Editing a nanobody against a bacterial aldolase

The starting design is a 122-residue nanobody modelled against a mostly helical patch of bifunctional 4-hydroxy-2-oxoglutarate aldolase/2-dehydro-3-deoxy-phosphogluconate aldolase, from the Terrabacteria group. All structures and binding outcomes here come from computation, not measurement.

Target: MARFDRMTVYSTMMSDGMLPLFNSPDVALVKGVIAALARGGSHVMEYTNRGDFAFNVFSELIQHTTKTQPDIILGVGSVEDAPTASAYIAQGANFILAPNFNPEVARLCNRRKIAYVPGCGSVSEISNAEELGAEIVKLFPADALGGPDFVKAILGPRPWTRILPTGGVSPDEANLRAWFGAGAACVGMGSKLVRADWLKDGNFVAIEGLVRDSLALIKTIRSEKAK

Starting nanobody: QVQLQESGGGLVQAGGSLRLSCAASGNIFNIRSSGWYRQAPGKEREFVAGIFKDGGTIYADSVKGRFTISRDNAKNTVYLQMNSLKPEDTAVYYCAVSVNESDTLSNYRTYWGQGTQVTVSS

Structure prediction before any mutation:
């Protein structure tokens, strides 16, 4: 059973402005990453359903974070079909992301009151996802689809749409200013945030530091835009 | 190029104190985070303490209340004050410093010191 309702999940994604994403078969490593994200000020994280035994890792993480980082909203990504989504929801996933939009997953999430953030690459996919209750849509792969210009073009005729670009987002100031300047509601960030060299060295201090600095930068950028 | 100069290790009696220093020099725009790690013989390297650009600090449970991390931004130096030392604190202590060499957040580079030995006799 999810610990956070979908209204809280969507609001927290927009409030943070950043959705970190990461996966590994090494449970201890993922626990360390989650702790670093939480100490850095993140309130949401996507665990990517990738590789064998990802479900077992997620089950352990949900139980662990309920006890040790109770304020972090843990959800699952790369969930493309309803049976898989149902299994993760039963394990306590607070939200479902995917690279694609699947109407059966959307209906399941609506029935269970679970936040669904489907991947979309076109206006038609976005429109269909919104019809089925998605309050935020993932734009993926965002850089390959045209980057911030694509976001701006979508929001021109559709100012109610909330977009979470993933793919081509980095903690670089020029990059983040381009995405939020185009109107992104929040951004998805993986390997540019949780860097492979830091994982290899167990350098969770560096991971926490970059998360802290990235969230502060996003806060600054959005406050300037609101004026 | 950034270079780290560690100092302050040595032999000390249980209950004693040591202060480790790690001075960073070279092409540094900003120090974003600094930390101390340690590795005892036959063990994996473990986290000890960290300090961030905003002054926030974190500590391993095993050292809370005994160790204090601090820094001097003017000297690009991070310190570890180690009080009430125990034999189990015996290890090689490593400084890790993450810096920007330019004004972008994605341009973090992490440098590691060569290590300084701390030995606590019973």
């Amino acid at each position: 059973m999810a610990r956070f309702d979908r209204m809280t999940v969507y609001s927290t994604m927009m409030s943070d402005g950043m959705l970190p994403l990461f996966n590994s078969p090494d449970v201890a490593l993922v626990k360390g990453v989650i702790a670093a994200l939480a100490r850095g000020g993140s309130h949401v994280m996507e665990y990517t359903n990738r590789g064998d035994f990802a479900f077992n890792v997620f089950s352990e993480l949900i139980q662990h974070t309920t006890k040790t980082q109770p304020d972090i909203i843990l959800g699952v990504g790369s969930v493309e079909d309803a049976p898989t989504a149902s299994a993760y929801i039963a394990q306590g996933a607070n939200f479902i992301l995917a690279p694609n939009f699947n109407p059966e997953v959307a209906r399941l999430c609506n029935r269970r009151k679970i936040a669904y953030v489907p991947g979309c690459g076109s206006v038609s996919e976005i429109s269909n996802a919104e019809e089925l209750g998605a309050e935020i849509v993932k734009l993926f792969p965002a850089d390959a689809l045209g980057g911030p210009d694509f976001v701006k073009a979508i929001l021109g005729p559709r100012p109610w749409t909330r977009i979470l670009p993933t793919g081509g987002v980095s903690p670089d100031e020029a990059n983040l200013r381009a995405w939020f300047g185009a109107g992104a509601a929040c951004v998805g960030m993986g390997s540019k945030l949780v860097r492979a060299d830091w994982l290899k060295d167990g350098n969770f201090v560096a991971i926490e530091g970059l998360v802290r600095d990235s969230l502060a930068l996003i806060k600054t950028i959005r406050s300037e835009k609101a004026k | 190029q950034v270079q780290l100069q560690e100092s302050g290790g040595g032999l000390v009696q249980a209950g004693g104190s040591l202060r480790l220093s790690c001075a960073a020099s070279g092409n540094i725009f900003n120090i974003r985070s600094s930390g101390w790690y340690r590795q005892a013989p036959g063990k994996e390297r473990e986290f000890v303490a960290g300090i961030f650009k905003d002054g926030g600090t974190i500590y391993a449970d095993s050292v809370k209340g005994r160790f204090t991390i601090s820094r001097d931004n003017a000297k690009n130096t991070v310190y570890l004050q180690m009080n009430s030392l125990k034999p189990e604190d015996t290890a090689v202590y490593y400084c890790a410093v993450s810096v920007n060499e330019s004004d972008t957040l994605s341009n973090y580079r992490t440098y590691w010191g060569q290590g300084t030995q701390v030995t606590v006799s019973s």

Numbering runs sequentially along each chain, not by an antibody scheme. The nanobody's CDR1 and CDR2 loops meet the target helix carrying Val205, Glu208, Arg212 and Asp213, while CDR3 reaches target Asp172, Trp198 and Leu210. Framework residues touch target Asp201, Asn203 and Val205. Each mutant is made from, and compared with, the best nanobody so far, called the reference.

What does p.Phe52Ala/p.Thr104Ser/p.Ser106Ile/p.Tyr108Glu do? Binder Phe52 lies against the target helix, Thr104 and Ser106 sit by target Asp172, and Tyr108 contacts target Arg195, Trp198, Leu210 and Asp213.

Result: Predicted binding is weaker, with no reliable placement on the target. Losing two aromatic rings or bringing an acid near target Asp213 could be responsible.

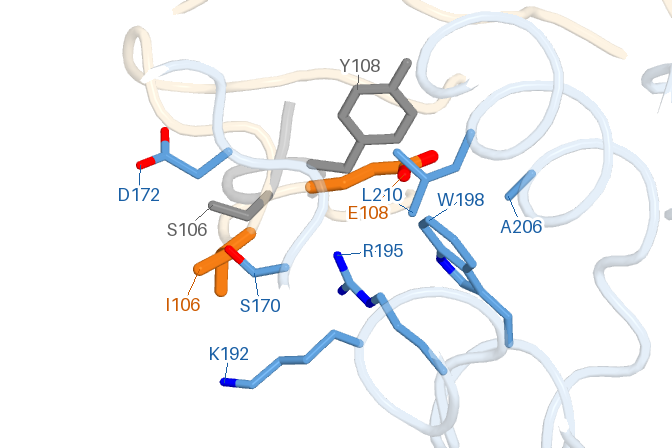
Edits p.Ser106Ile/p.Tyr108Glu are overlaid on the reference pose, with old side chains gray, new ones orange and target residues, including Asp172 and Trp198, blue. Dashes in these pictures mark polar contacts in a single prediction; some don't hold up in repeat predictions, and the text doesn't count them.

How does p.Phe52Met fare alone? This CDR2 ring rests on target Val205, Glu208, Gly209 and Arg212.

Result: The edit is predicted to impair binding, and the docking becomes uncertain. Flexible methionine probably cannot replace a flat ring over the surface that target Gly209 leaves open.

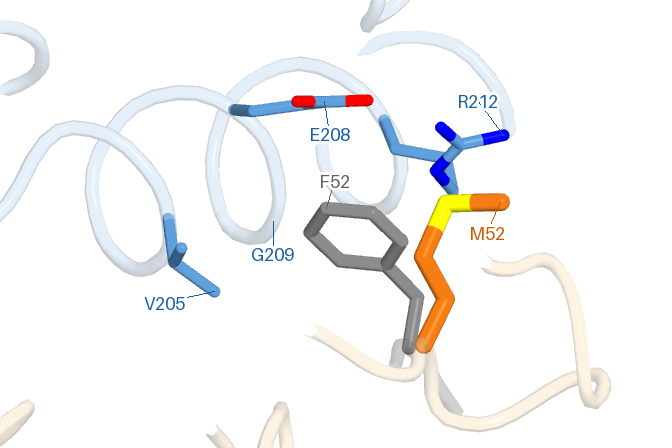
Edit p.Phe52Met is overlaid near target Val205, Glu208, Gly209 and Arg212.

What about p.Asp54Ala, where the CDR2 aspartate forms a salt bridge with target Arg212?

Result: This mutant is a poorer predicted binder and has no dependable pose. Alanine cannot pair with arginine, so the lost charge is the likely cause.

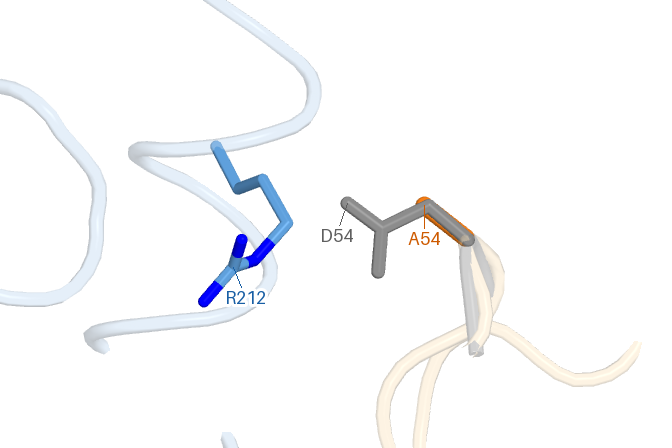
Edit p.Asp54Ala is overlaid beside target Arg212.

What follows from p.Ser34Asn/p.Ser106Glu/p.Tyr108Arg/p.Thr110Asn? Binder Ser34 grazes target Val205, Ser106 skims the target's loops, and Tyr108 and Thr110 hydrogen-bond to target Asp213 and Trp198, respectively.

Result: Together they are predicted to destabilize the complex. No trustworthy arrangement emerges, and no single edit can be blamed.

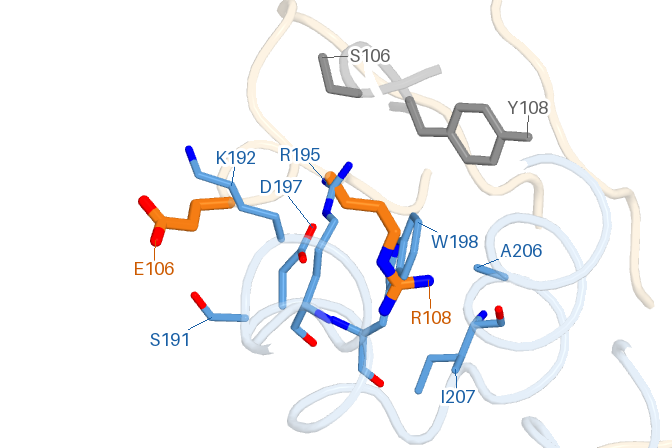
Edits p.Ser106Glu/p.Tyr108Arg are overlaid near target Lys192, Arg195 and Trp198.

How does p.Ser34Ala compare? This CDR1 serine makes only glancing contact with target Val205.

Result: Predicted binding is much stronger, and this mutant becomes the reference. Alanine touches Val205 just as lightly, so the contacts do not explain the gain.

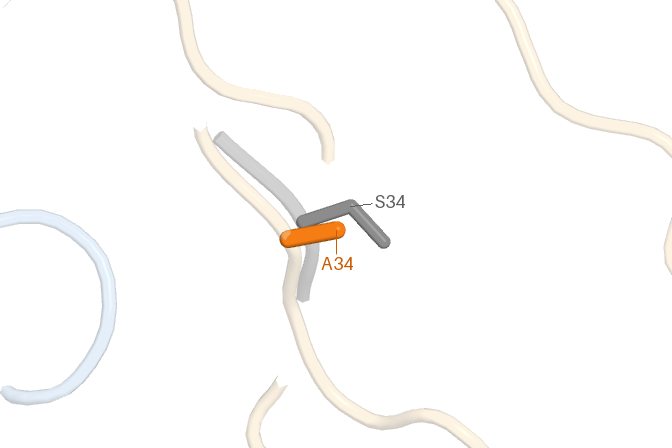
Edit p.Ser34Ala is shown, with no target residue close enough to draw.

What happens with p.Ser98Gly, whose CDR3 serine brushes target Trp198, Asn203 and Ala206?

Result: The modelled interface deteriorates. Glycine keeps no consistent target contact, and binder Tyr108 loses its packing on target Leu210, although binder Arg32 and Leu105 gain contacts. A more flexible CDR3 may settle differently.

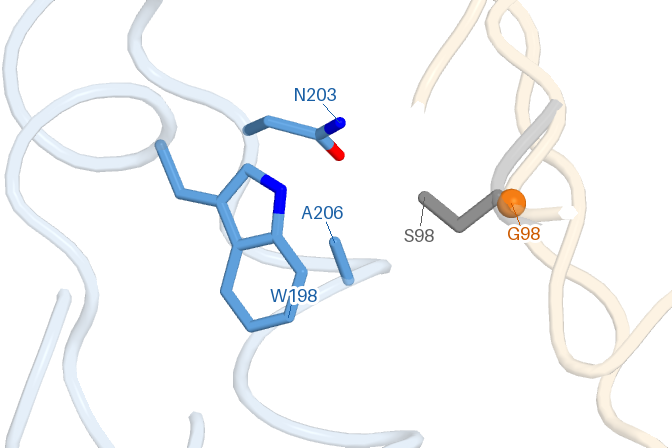
Edit p.Ser98Gly appears with target Trp198, Asn203 and Ala206.

What does p.Phe52Met do with binder Ala34 present? The reference's ring still covers target Val205, Glu208, Gly209 and Arg212.

Result: Predicted binding is much weaker, with no convincing docking. Methionine falls short in both backgrounds, suggesting that ring shape matters beyond hydrophobicity.

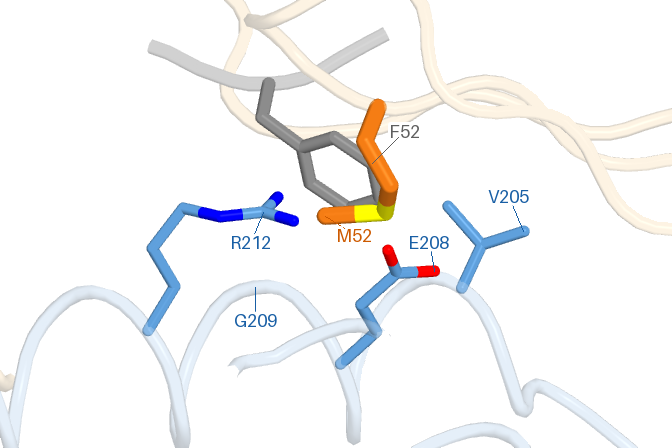
Edit p.Phe52Met appears with target Val205, Glu208, Gly209 and Arg212.

How does p.Gly35Tyr/p.Ile58Asp/p.Leu105Phe/p.Ser106Leu fare? Binder Ile58 leans on target Arg39 and Glu208, Gly35 grazes target Val205, and Leu105 and Ser106 both brush target Asp172.

Result: The mutant is a far poorer predicted binder, and its position is unresolved. Three larger side chains may crowd the interface, or the aspartate may repel target Glu208.

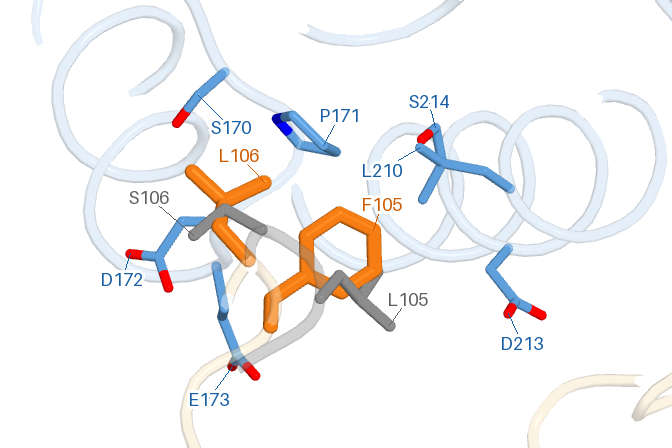
Edits p.Leu105Phe/p.Ser106Leu are overlaid near target Pro171, Asp172 and Leu210.

What about p.Ile58Ser, replacing the CDR2 isoleucine that lies against target Arg39 and Glu208?

Result: The edit is predicted to stabilize the complex and is carried forward. Serine still touches Arg39 and adds a hydrogen bond to Glu208, so a small hydroxyl group plausibly suits this charged spot. Binder Tyr37 gains contacts with target Val205 and the Phe204 backbone, while binder Trp112 loses a hydrogen bond to target Asp201.

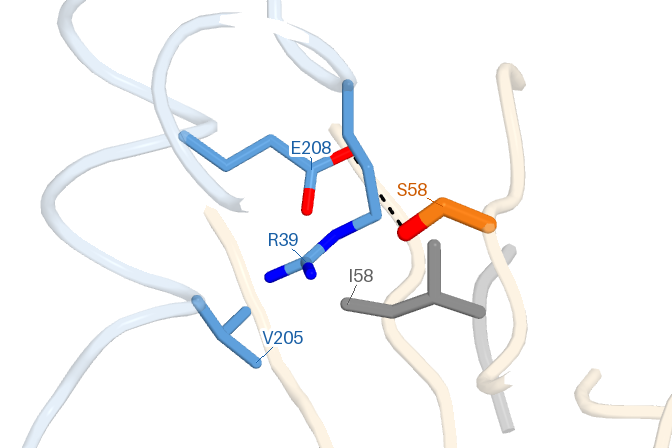
Edit p.Ile58Ser appears with target Arg39, Val205 and Glu208.

What comes of p.Ser33Ile? This CDR1 serine lightly touches target Val205 and Ala206.

Result: The modelled interface deteriorates sharply. Isoleucine packs against target Val205, Ala206 and Gly209, and binder Leu105 gains packing on target Leu210. These added contacts do not explain the loss, though a branched side chain may fit awkwardly so near the helix.

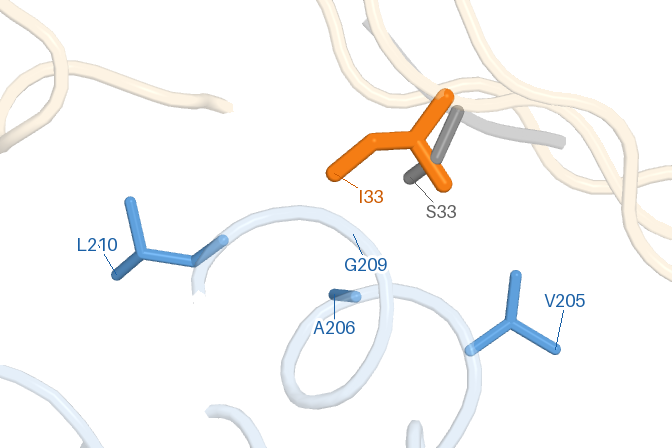
Edit p.Ser33Ile appears with target Val205, Ala206, Gly209 and Leu210.

What does p.Arg32Ala/p.Ser33Met/p.Asp54Tyr/p.Tyr108Val do? Binder Arg32 and Asp54 pair with target Asp213 and Arg212, respectively, Ser33 skims the helix, and Tyr108 rests on target Trp198 and Leu210.

Result: The set is predicted to impair binding severely, leaving no credible pose. Removing both salt bridges is a plausible cause, but the other edits may contribute.

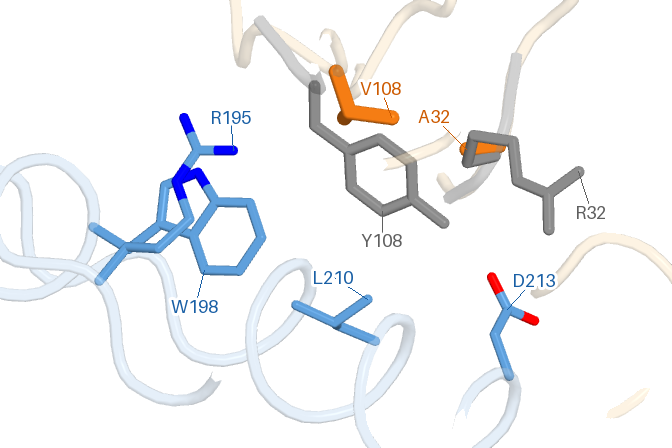
Edits p.Arg32Ala/p.Tyr108Val are overlaid near target Trp198, Leu210 and Asp213.

How does p.Phe29Ser/p.Ala34Ser/p.Gly56Asp/p.Ser58Ile compare? Binder Phe29 has no lasting target contact, Ala34 and Gly56 graze target Val205 and Arg212, respectively, and Ser58 hydrogen-bonds to target Glu208.

Result: Predicted binding is far weaker, and the nanobody cannot be placed reliably. Two earlier gains are undone, but the edits at 29 and 56 might also reshape the loops.

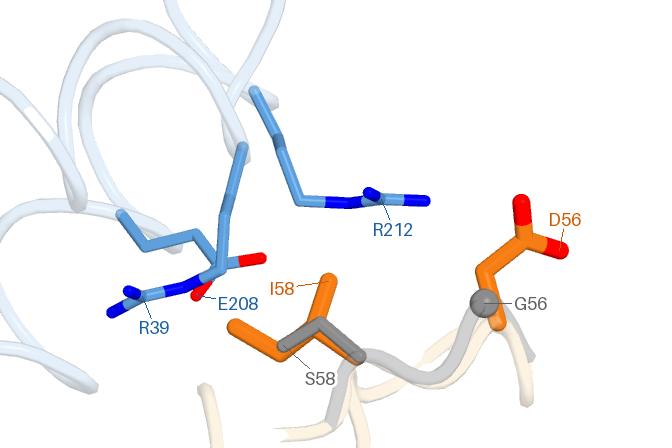
Edits p.Gly56Asp/p.Ser58Ile are overlaid near target Arg39, Glu208 and Arg212.

What happens with p.Ser33Ala/p.Ala34Ser/p.Thr104Arg/p.Tyr108Arg? Binder Ser33 and Ala34 brush target Val205, Thr104 grazes target Asp172, and Tyr108 hydrogen-bonds to target Asp213.

Result: The modelled interface improves, making this the reference. Binder Arg104 forms a salt bridge with target Asp172, and Arg108 forms one with target Asp213 while preserving the packing on target Trp198 and Leu210. Binder Ala33 and Ser34 make only light contact. Charge pairing probably helps, though no edit is isolated, and Arg108 also appeared in an earlier losing combination.

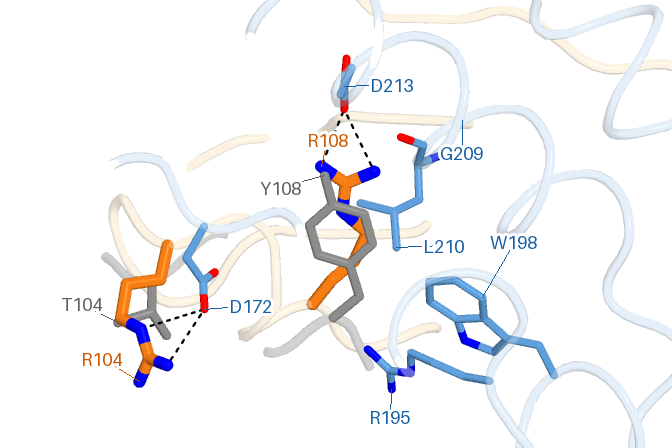
Edits p.Thr104Arg/p.Tyr108Arg appear with target Asp172, Trp198, Leu210 and Asp213.

What about p.Gly50Leu, where the CDR2 glycine just reaches target Val205?

Result: The edit is predicted to destabilize the complex greatly. Leucine packs against Val205, but binder Tyr37 loses its hold on target Asn203, and binder Arg45 loses its hydrogen bond to the target Asp201 backbone. The added bulk probably pushes the framework away.

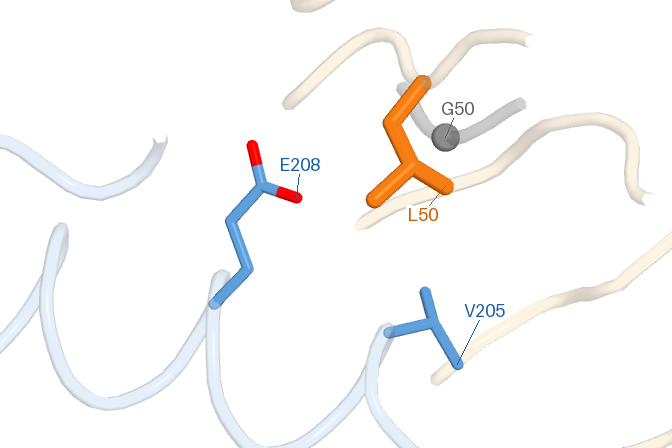
Edit p.Gly50Leu appears with target Val205 and Glu208.

The best design overall carries p.Ser33Ala/p.Ile58Ser/p.Thr104Arg/p.Tyr108Arg, with position 34 back to serine. It is a far better predicted binder than the start, and its interface is modelled with confidence.

Best nanobody: QVQLQESGGGLVQAGGSLRLSCAASGNIFNIRASGWYRQAPGKEREFVAGIFKDGGTSYADSVKGRFTISRDNAKNTVYLQMNSLKPEDTAVYYCAVSVNESDRLSNRRTYWGQGTQVTVSS

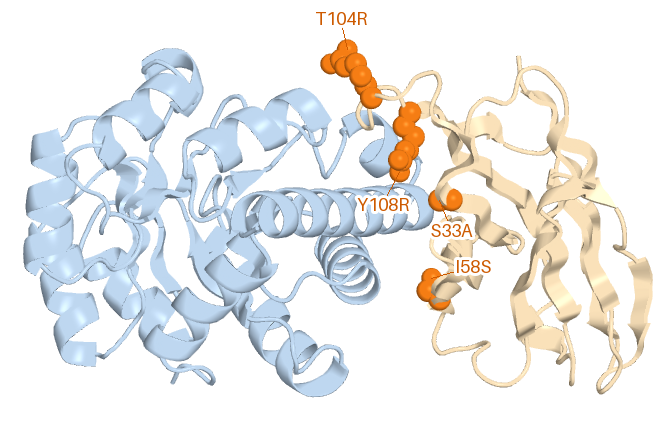
The whole complex shows the target in pale blue and the nanobody in pale orange, with side chains that differ from the start as orange spheres.

What does this target want from a binder? The predictions favor an aromatic ring at binder position 52, an acid at 54 facing target Arg212, and a small hydrogen-bonding residue at 58 beside target Glu208. The favored design also offers arginines at 32 and 108 to target Asp213 and at 104 to target Asp172, although these positions were edited only in combinations. Framework Tyr37, Arg45 and Phe47 hold the target stretch from Asp201 to Val205. The predictions argue against glycine at binder position 98 and against bulk at 33 and 50, where extra packing accompanies much weaker predicted binding.